The target is an ASCH domain-containing protein from Katanobacteria.

Target sequence: MPSDSAPKIYVGDGSVLHSQERLEPGVEFAVIVCGESNLQLSESVMLMHSDRGESFLSMVVQRDVYALADIPEEDVKAVGFPDLFRLAESLRHRHPELTWHDKATVLRLFVFEGYWE

Starting minibinder sequence: FADMNEDELEEEIRALLRILKAIRRTLRIMKRAGLEGTEDYRRLDAVNNGLMMFIQMPYLELRSQRRRRARRNQ

Structure prediction before any mutation:
Amino acid sequence: MPSDSAPKIYVGDGSVLHSQERLEPGVEFAVIVCGESNLQLSESVMLMHSDRGESFLSMVVQRDVYALADIPEEDVKAVGFPDLFRLAESLRHRHPELTWHDKATVLRLFVFEGYWE
Amino acid sequence: FADMNEDELEEEIRALLRILKAIRRTLRIMKRAGLEGTEDYRRLDAVNNGLMMFIQMPYLELRSQRRRRARRNQ
């Protein structure tokens, strides 16, 4: 069960933008990734926090693909930025070629349970 | 679930998560005992998967109620 075959998202290493709240069962966790993610609504996902040796079983409860210019304010704030310009600066630090027309995927994940791996 | 308020939904979701945790603990014990290939394991895993999907229903209603409340407080 799960989790050996479940898709993984790695957090805490700067590779994705994500909620700053502590992961725990019952929390909704936000992630923004560059491009169009192939993760779908209701799909199980393992959130991997390698710095802490923790992993969390979750499920996609929201999936929206936007051009960077169109990311809603609530999603920008959910991943810890006061506005879209600051979010874009953070993304461009790692991906300097990004433009306002490039796609990003907003995922909201409901967390079921945590594990040590 | 539309008939439940936010507090009731939160309580329901916490109760369901406790049940899920117990099921998943049992699956881990069975896996360590080499029972992953058995019909009993497959049946319990199906219950686990169904419960995960079921929890989504009260959670989506809770999300909806929270968003309506937030809009009213703007």
């Amino acid at each position: 069960m799960p989790s050996d075959s479940a898709p993984k998202i790695y957090v805490g290493d700067g590779s994705v933008l994500h909620s700053q709240e502590r992961l725990e069962p019952g929390v909704e966790f936000a992630v923004i990734v560059c491009g169009e993610s192939n993760l779908q609504l209701s799909e199980s996902v393992m959130l991997m926090h390698s710095d802490r040796g923790e992993s969390f079983l979750s499920m996609v409860v929201q999936r929206d693909v936007y051009a960077l210019a169109d990311i809603p304010e609530e999603d920008v704030k959910a991943v810890g930025f006061p506005d879209l310009f600051r979010l874009a600066e953070s993304l461009r630090h790692r991906h300097p070629e990004l433009t306002w027309h490039d796609k990003a995927t907003v995922l909201r994940l409901f967390v079921f349970e945590g594990y040590w791996e | 679930f539309a008939d439940m308020n936010e507090d009731e939904l939160e309580e329901e979701i916490r109760a369901l998560l406790r049940i899920l945790k117990a099921i998943r603990r049992t699956l881990r014990i069975m896996k360590r005992a080499g029972l992953e290939g058995t019909e009993d394991y497959r049946r319990l895993d199906a219950v686990n998967n169904g419960l995960m999907m079921f929890i989504q229903m009260p959670y989506l209603e809770l999300r909806s109620q929270r968003r309506r409340r937030a809009r009213r407080n703007q």

All structures and binding outcomes here are computed predictions, untested by experiment.

Problem 1. Binder Asp3, in a loop, has no steady partner, while Gln56, on helix 2, hydrogen-bonds to target Ser42 and rests against target Met59. With Asp3→His and Gln56→Tyr, how would the binder fare against the starting design?

Solution. Likely far better, and this becomes the running best. Tyr56 hydrogen-bonds to the backbone of target Ser42 and Val60 and lies against both, along with Met59 and Val61. His3 makes no steady contact, so the ring's broader fit probably explains the gain, even though binder Arg24 loses its salt bridge to target Glu113.

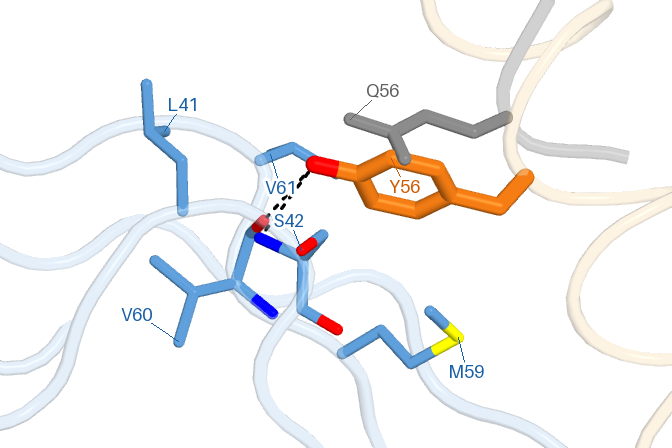
Gln56→Tyr, with the old side chain gray, the new one orange, and target Ser42, Met59, Val60 and Val61 blue. Here and below, any dashes link polar atoms that lie close in one sampled model; a bond that most other predictions lack is treated as absent in the text.

Problem 2. Binder Ile13 and Asn49 graze target Phe110 and Pro2 respectively, and Arg24 touches target Glu113. Binder Tyr59 hydrogen-bonds to target Glu28 and covers Val61 and Phe110. Following Ile13→Phe, Arg24→Leu, Asn49→Asp and Tyr59→Leu, how does binding compare with the running best?

Solution. It is predicted to be far worse, with no reliable placement on the target. Losing tyrosine's ring and hydroxyl is a plausible cause, but the four mutations cannot be separated.

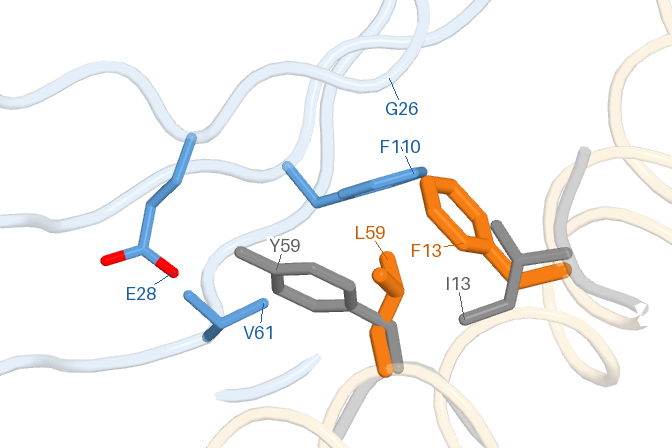
Tyr59→Leu and Ile13→Phe, overlaid near target Glu28, Val61 and Phe110.

Problem 3. Binder Lys21, on helix 1, leans on target Glu113, while Phe54, on helix 2, has no steady partner. Does the Lys21→Ala, Phe54→Tyr variant gain or lose affinity?

Solution. It gains predicted affinity, and both mutations are kept. Ala21 only brushes target Glu113 and Tyr54 stays unengaged, but binder Arg24 and Arg28 now form salt bridges with Glu113, and Leu27 meets target Met1. Removing the lysine may leave the carboxylate free for the arginines.

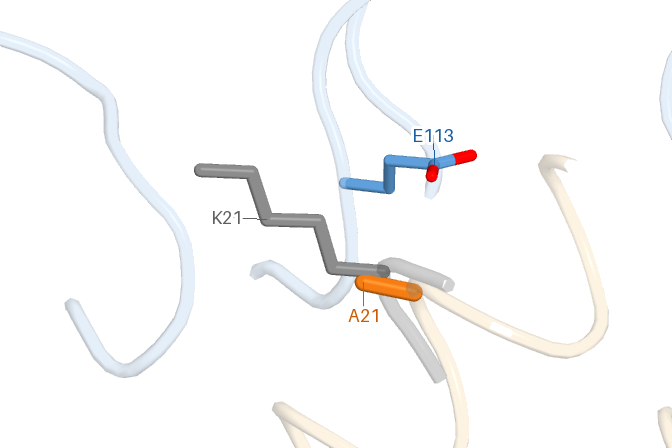
Lys21→Ala beside target Glu113.

Problem 4. Binder Arg24 now pairs with target Glu113, and Tyr59 still spans target Glu28, Val61 and Phe110. Is Arg24→Ile with Tyr59→Lys positive, negative or null for affinity?

Solution. Strongly negative, most likely, and no dependable complex emerges. Isoleucine cannot form a salt bridge. Lysine could in principle pair with target Glu28, but is probably a poor substitute for a ring on the adjoining hydrophobic surface.

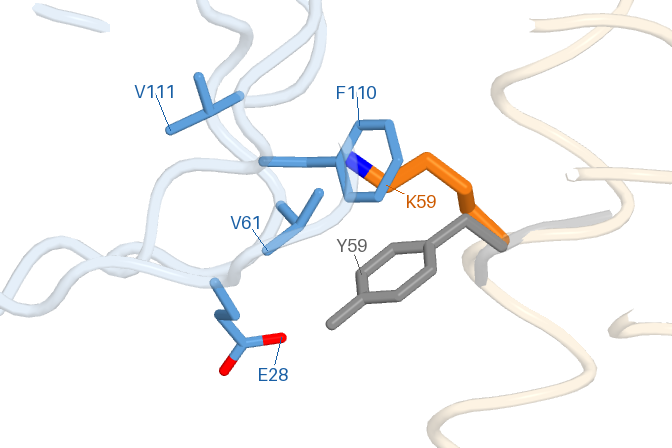
Tyr59→Lys, overlaid near target Glu28, Val61 and Phe110.

Problem 5. Binder Lys31, on helix 1, only skims target Asp4, whereas Tyr59 holds its hydrogen bond to target Glu28. Were the binder to carry Lys31→Arg and Tyr59→Ile, how would it fare?

Solution. Likely far worse than the running best, with its position unresolved. The first mutation is conservative and peripheral, so suspicion falls on the second: hydrophobicity alone seems insufficient at position 59.

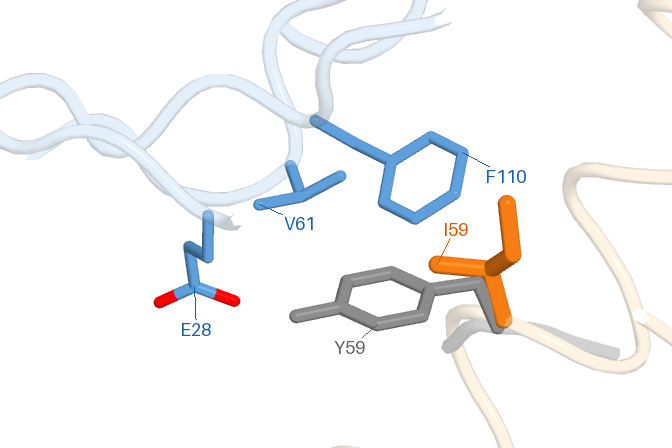
Tyr59→Ile, overlaid near target Glu28, Val61 and Phe110.

Problem 6. On binder helix 1, Leu27 touches target Met1 and Arg28 pairs with target Glu113. Following Leu27→Glu and Arg28→Lys, how does the binder compare with the running best?

Solution. It is predicted to bind worse. Glu27 finds no steady partner, and Lys28 rests on target Trp116 instead of pairing with Glu113. Binder Arg24 also loses its salt bridge, and Leu17 its contact with target Phe112. Keeping a positive charge at position 28 apparently does not suffice here, perhaps because the new glutamate offsets it.

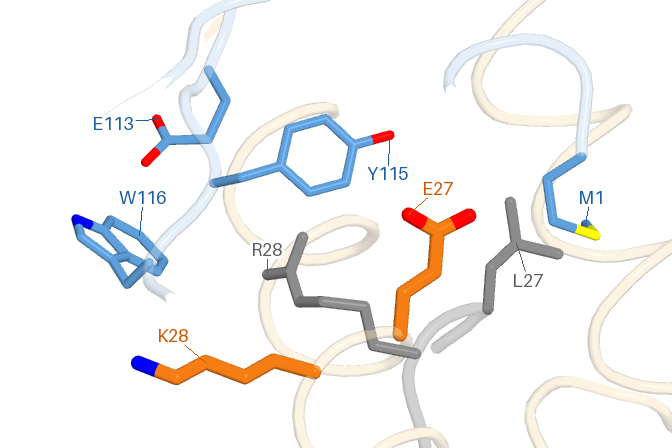
Arg28→Lys and Leu27→Glu with target Met1, Glu113, Tyr115 and Trp116.

Problem 7. Binder Tyr59 and Arg63, a helical turn apart, both engage target Glu28. The arginine also touches target Val61 and hydrogen-bonds to Gln62. Does the Tyr59→Phe, Arg63→Val variant gain or lose affinity?

Solution. It loses a great deal of predicted affinity and sits differently, with Phe59 on target Ser44, Met59 and Phe112, and Val63 on target Leu57. Neither new side chain can bond to Glu28, which suggests that those polar links help set the helix's position.

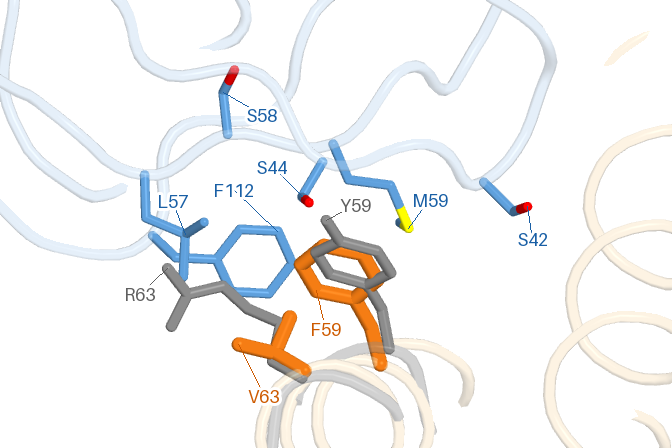
Tyr59→Phe and Arg63→Val, overlaid near target Ser44, Leu57, Met59 and Phe112.

Problem 8. Binder Leu27 lies against target Met1, and Arg67, late in helix 2, forms a salt bridge with target Glu74. Would you rate Leu27→Phe with Arg67→Lys as positive, negative or null for affinity?

Solution. Negative, most likely. Phe27 has no lasting contact, and Lys67 merely grazes target Gln62. Binder Arg24 and Arg28 also lose their bridges to target Glu113, so weaker charge pairing on both helices may be responsible.

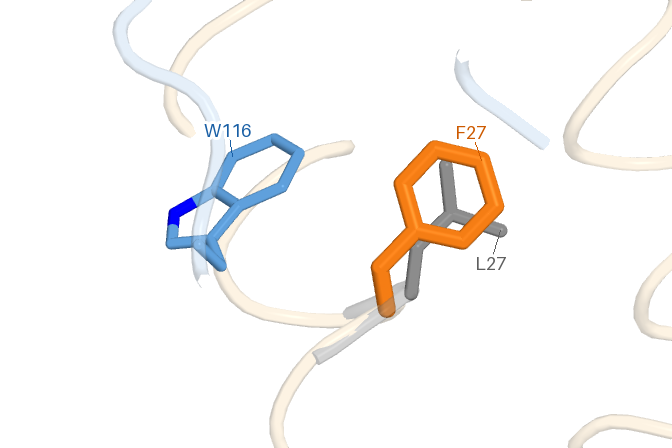
Leu27→Phe, overlaid near target Trp116.

Problem 9. Binder Leu27 contacts target Met1, while Tyr56 bonds to the backbone of target Ser42 and Val60. How would a binder carrying Leu27→Asn and Tyr56→Gln fare against the running best?

Solution. Likely far worse, with no convincing bound arrangement. This fits an important role for the tyrosine ring. However, the starting design docks with Gln56, so Asn27 may share the blame.

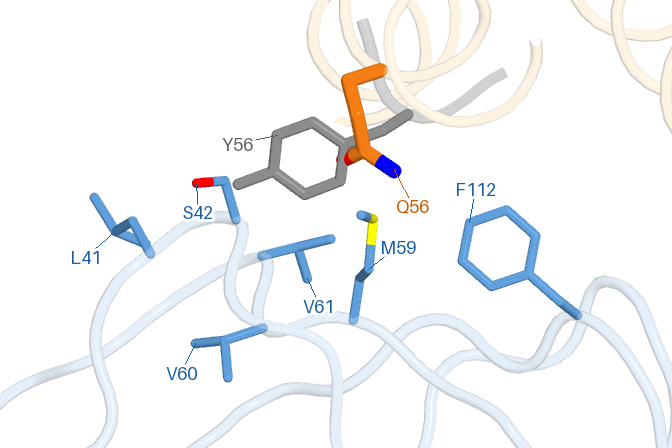
Tyr56→Gln, overlaid near target Ser42, Met59, Val60 and Val61.

Problem 10. Binder Arg24 and Arg63 form salt bridges with target Glu113 and Glu28 respectively. After Arg24→Lys and Arg63→Glu, how does binding compare with the running best?

Solution. Modelled binding is far worse. The binder shifts so that Lys24 pairs with target Glu28 and Glu63 hydrogen-bonds to target Ser44. In the former arrangement, the charge reversal would bring two carboxylates together, which probably encourages the move.

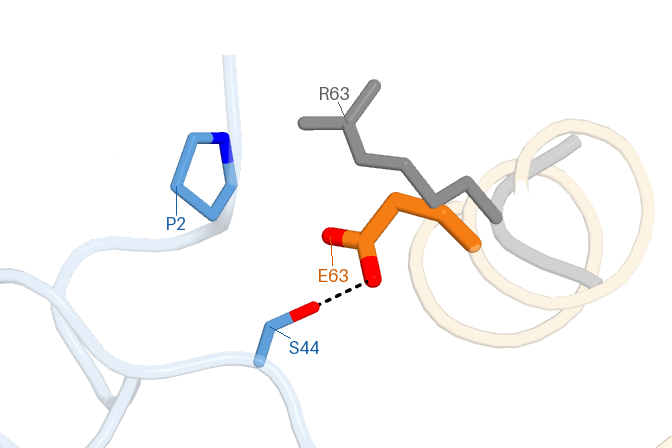
Arg63→Glu, overlaid near target Pro2 and Ser44.

Problem 11. Binder Arg28 pairs with target Glu113, and Tyr59 lies across target Glu28, Val61 and Phe110. Does affinity rise or fall with Arg28→His and Tyr59→Arg?

Solution. It is expected to fall sharply, and the binder cannot be placed with confidence. Histidine is mostly neutral and would weaken the charge pairing, while arginine probably suits the target's valine and phenylalanine less well than an aromatic ring does.

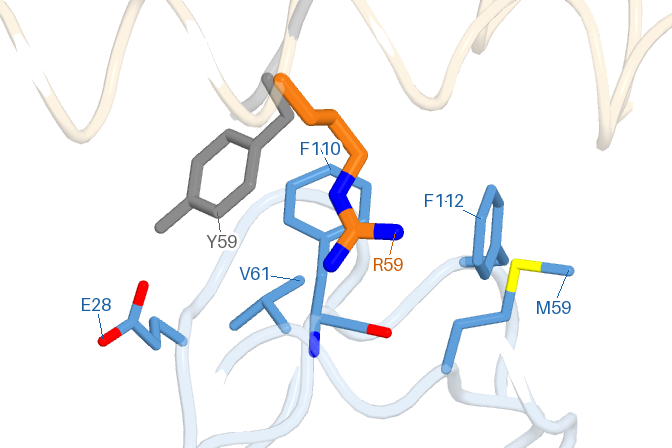
Tyr59→Arg, overlaid near target Glu28, Val61 and Phe110.

Problem 12. Binder Glu8 and Glu11 on helix 1, and Val47 and Pro58 on helix 2, all lack steady target contacts. Are Glu8→Gln, Glu11→Arg, Val47→Ile and Pro58→Ala together positive, negative or null for affinity?

Solution. Positive, most likely, and all four enter the running best. The contacts do not explain it: none of the new residues engages the target, and binder Met52 and Met53 lose touch with target Met59. Replacing proline with alanine may steady helix 2 near Tyr56 and Tyr59, but this step does not isolate that effect.

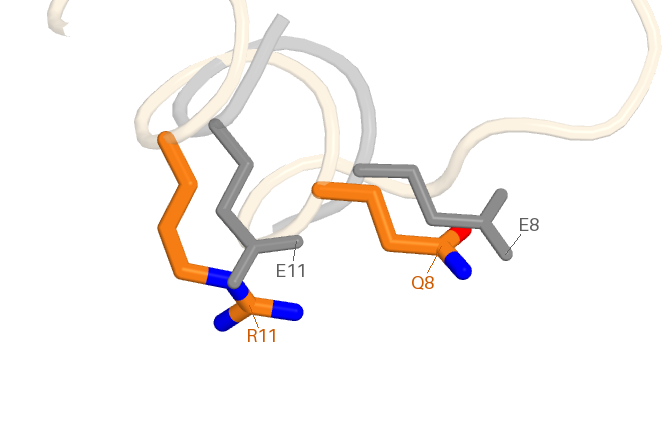
Glu8→Gln and Glu11→Arg, with no target residue near enough to draw.

Problem 13. Binder Tyr59 hydrogen-bonds to target Glu28, while Arg67 now only brushes target Gln62 and Glu74. Were the binder to carry Tyr59→Phe and Arg67→Ile, how would it fare?

Solution. Likely far worse than the running best, with no trustworthy docking. Phenylalanine keeps the ring and lacks only the hydroxyl. Since Arg67 makes so little contact, the lost hydrogen bond is the leading explanation, though an effect of Ile67 remains possible.

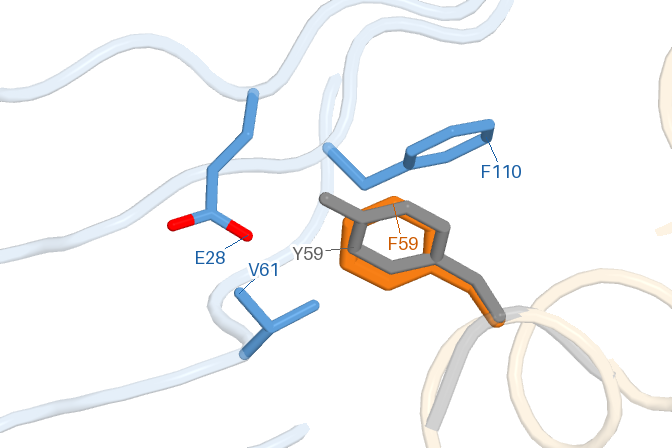
Tyr59→Phe, overlaid near target Glu28, Val61 and Phe110.

Problem 14. Binder Arg24 bridges to target Glu113, and Tyr56 nestles among target Ser42, Met59, Val60 and Val61. Following Arg24→Tyr and Tyr56→Gln, how does the binder compare with the running best?

Solution. It is computed to bind far worse, and its placement is uncertain. Removing a salt bridge from one helix and a well-seated ring from the other probably loosens two anchors at once.

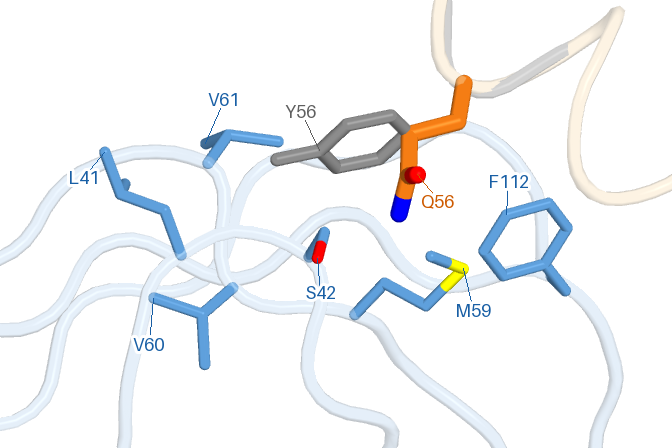
Tyr56→Gln, overlaid beside target Ser42, Met59, Val60 and Val61.

Problem 15. On binder helix 2, Tyr41 just reaches target Met1, and Asn49 rests on target Pro2. Does the Tyr41→Trp, Asn49→Phe variant gain or lose affinity?

Solution. Neither: predicted affinity is about the same, and the running best stands. Trp41 settles against target Met1 and Phe49 against Pro2. Binder Met53 regains target Met59, while Asp45 loses target Met1. The target's N-terminal loop may be too flexible to reward larger rings.

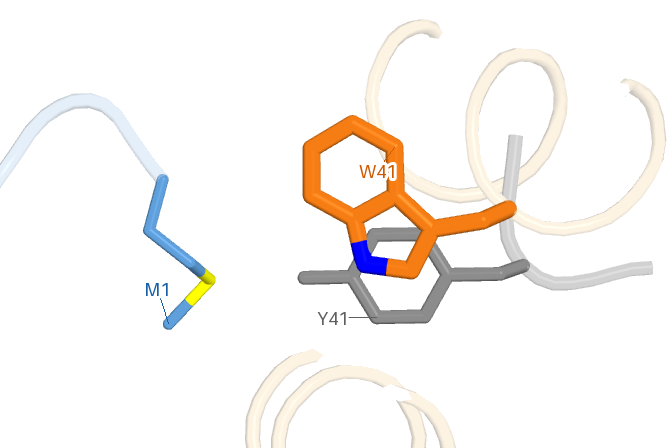
Tyr41→Trp beside target Met1.

Problem 16. Binder Glu36, in a loop, sits near the like-charged target Asp4, while Tyr59 engages target Glu28, Val61 and Phe110. Is Glu36→Met with Tyr59→Asn positive, negative or null for affinity?

Solution. Very negative, most likely, with no clear binding mode. Any relief from repulsion seems outweighed at position 59, where asparagine can donate a hydrogen bond but lacks tyrosine's reach and flat surface.

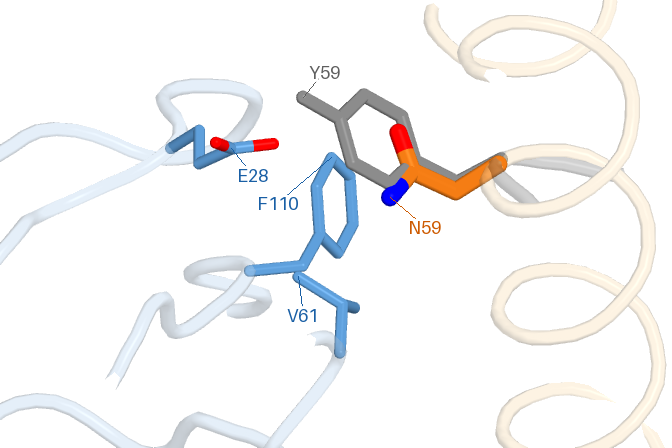
Tyr59→Asn, overlaid near target Glu28, Val61 and Phe110.

Problem 17. Binder Met52, on helix 2, fits against target Leu57 and Phe112, and Tyr56 bonds to the target backbone at Ser42 and Val60. With Met52→Tyr and Tyr56→Trp, how would the binder fare?

Solution. Likely far worse than the running best. Tyr52 hydrogen-bonds to target Ser44 and touches Leu57, Met59 and Phe112. Trp56 keeps the bond to target Val60 but not the one to Ser42, and binder Ile55 loses target Phe110. The two bulkier residues may keep the helix from seating closely.

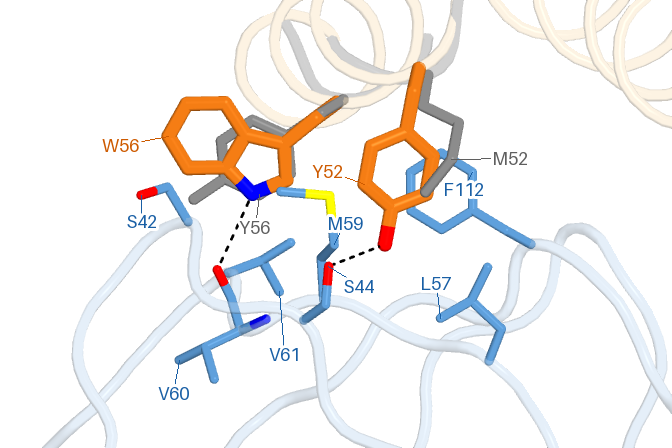
Tyr56→Trp and Met52→Tyr with target Ser42, Ser44, Leu57, Met59, Val60 and Phe112.

Problem 18. Binder Met52 contacts target Leu57 and Phe112, while Arg67 skims target Gln62 and Glu74. After Met52→Leu and Arg67→Lys, how does the binder compare with the running best?

Solution. It is predicted to bind comparably, and the mutations are not kept. Leu52 retains both hydrophobic partners and Lys67 brushes target Gln62, although a few other contacts lapse, including binder Ile55 with target Phe110. Leucine seems close enough to methionine in size and character to do the same job.

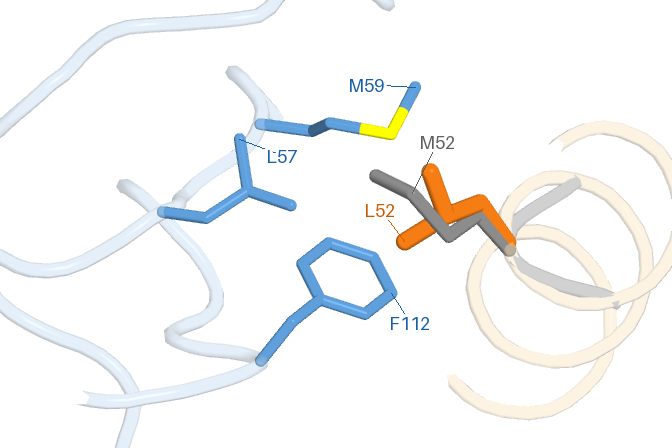
Met52→Leu with target Leu57, Met59 and Phe112.

Problem 19. Binder Arg24 pairs with target Glu113, and Met52 covers target Leu57 and Phe112. Does the Arg24→Glu, Met52→Arg variant gain or lose affinity?

Solution. It loses predicted affinity heavily, and no reliable complex forms in the model. Glu24 would face another negative charge, and Arg52 would bring a charge onto a hydrophobic patch. Either could account for the loss.

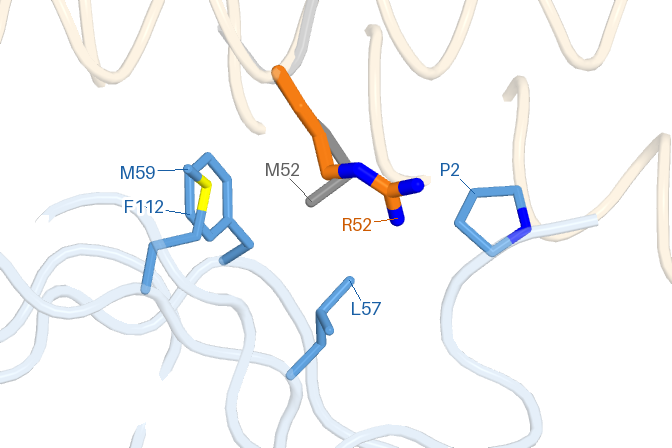
Met52→Arg, overlaid near target Leu57, Met59 and Phe112.

The overall best is the design from step 12, predicted to bind far better than the start and with a confidently modelled interface. It carries Asp3→His, Glu8→Gln, Glu11→Arg, Lys21→Ala, Val47→Ile, Phe54→Tyr, Gln56→Tyr and Pro58→Ala.

Final sequence: FAHMNEDQLEREIRALLRILAAIRRTLRIMKRAGLEGTEDYRRLDAINNGLMMYIYMAYLELRSQRRRRARRNQ

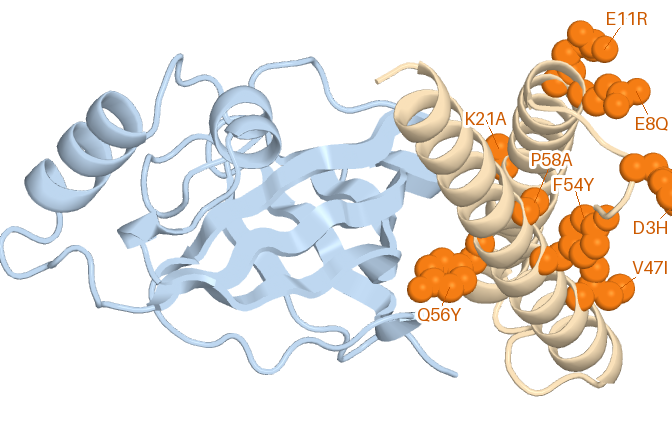
The final complex, with the target pale blue, the binder pale orange, and side chains that differ from the start as orange spheres.

The predictions favor a binder with two tyrosines on helix 2, each combining ring contact with hydrogen bonding. Tyr56 reaches the backbone of target Ser42 and Val60, and Tyr59 bonds to target Glu28 while covering Val61 and Phe110. Every variant replacing either fares far worse, though always with other mutations present. Nearby, binder Leu17, Leu20, Met52 and Ile55 supply nonpolar side chains for the patch formed by target Leu57, Phe110 and Phe112, with leucine also tolerated at position 52.

Around this core, the predictions favor arginines: at binder positions 24 and 28 for target Glu113, and at 63 for target Glu28. The best design also has a small residue at 21, leucine at 27 and no proline at 58, although their separate contributions are unresolved. Larger rings facing the target's N-terminus bring no predicted benefit. The results argue against acidic residues near the target's glutamates, charge on its hydrophobic patch, and added bulk at binder positions 52 and 56 together.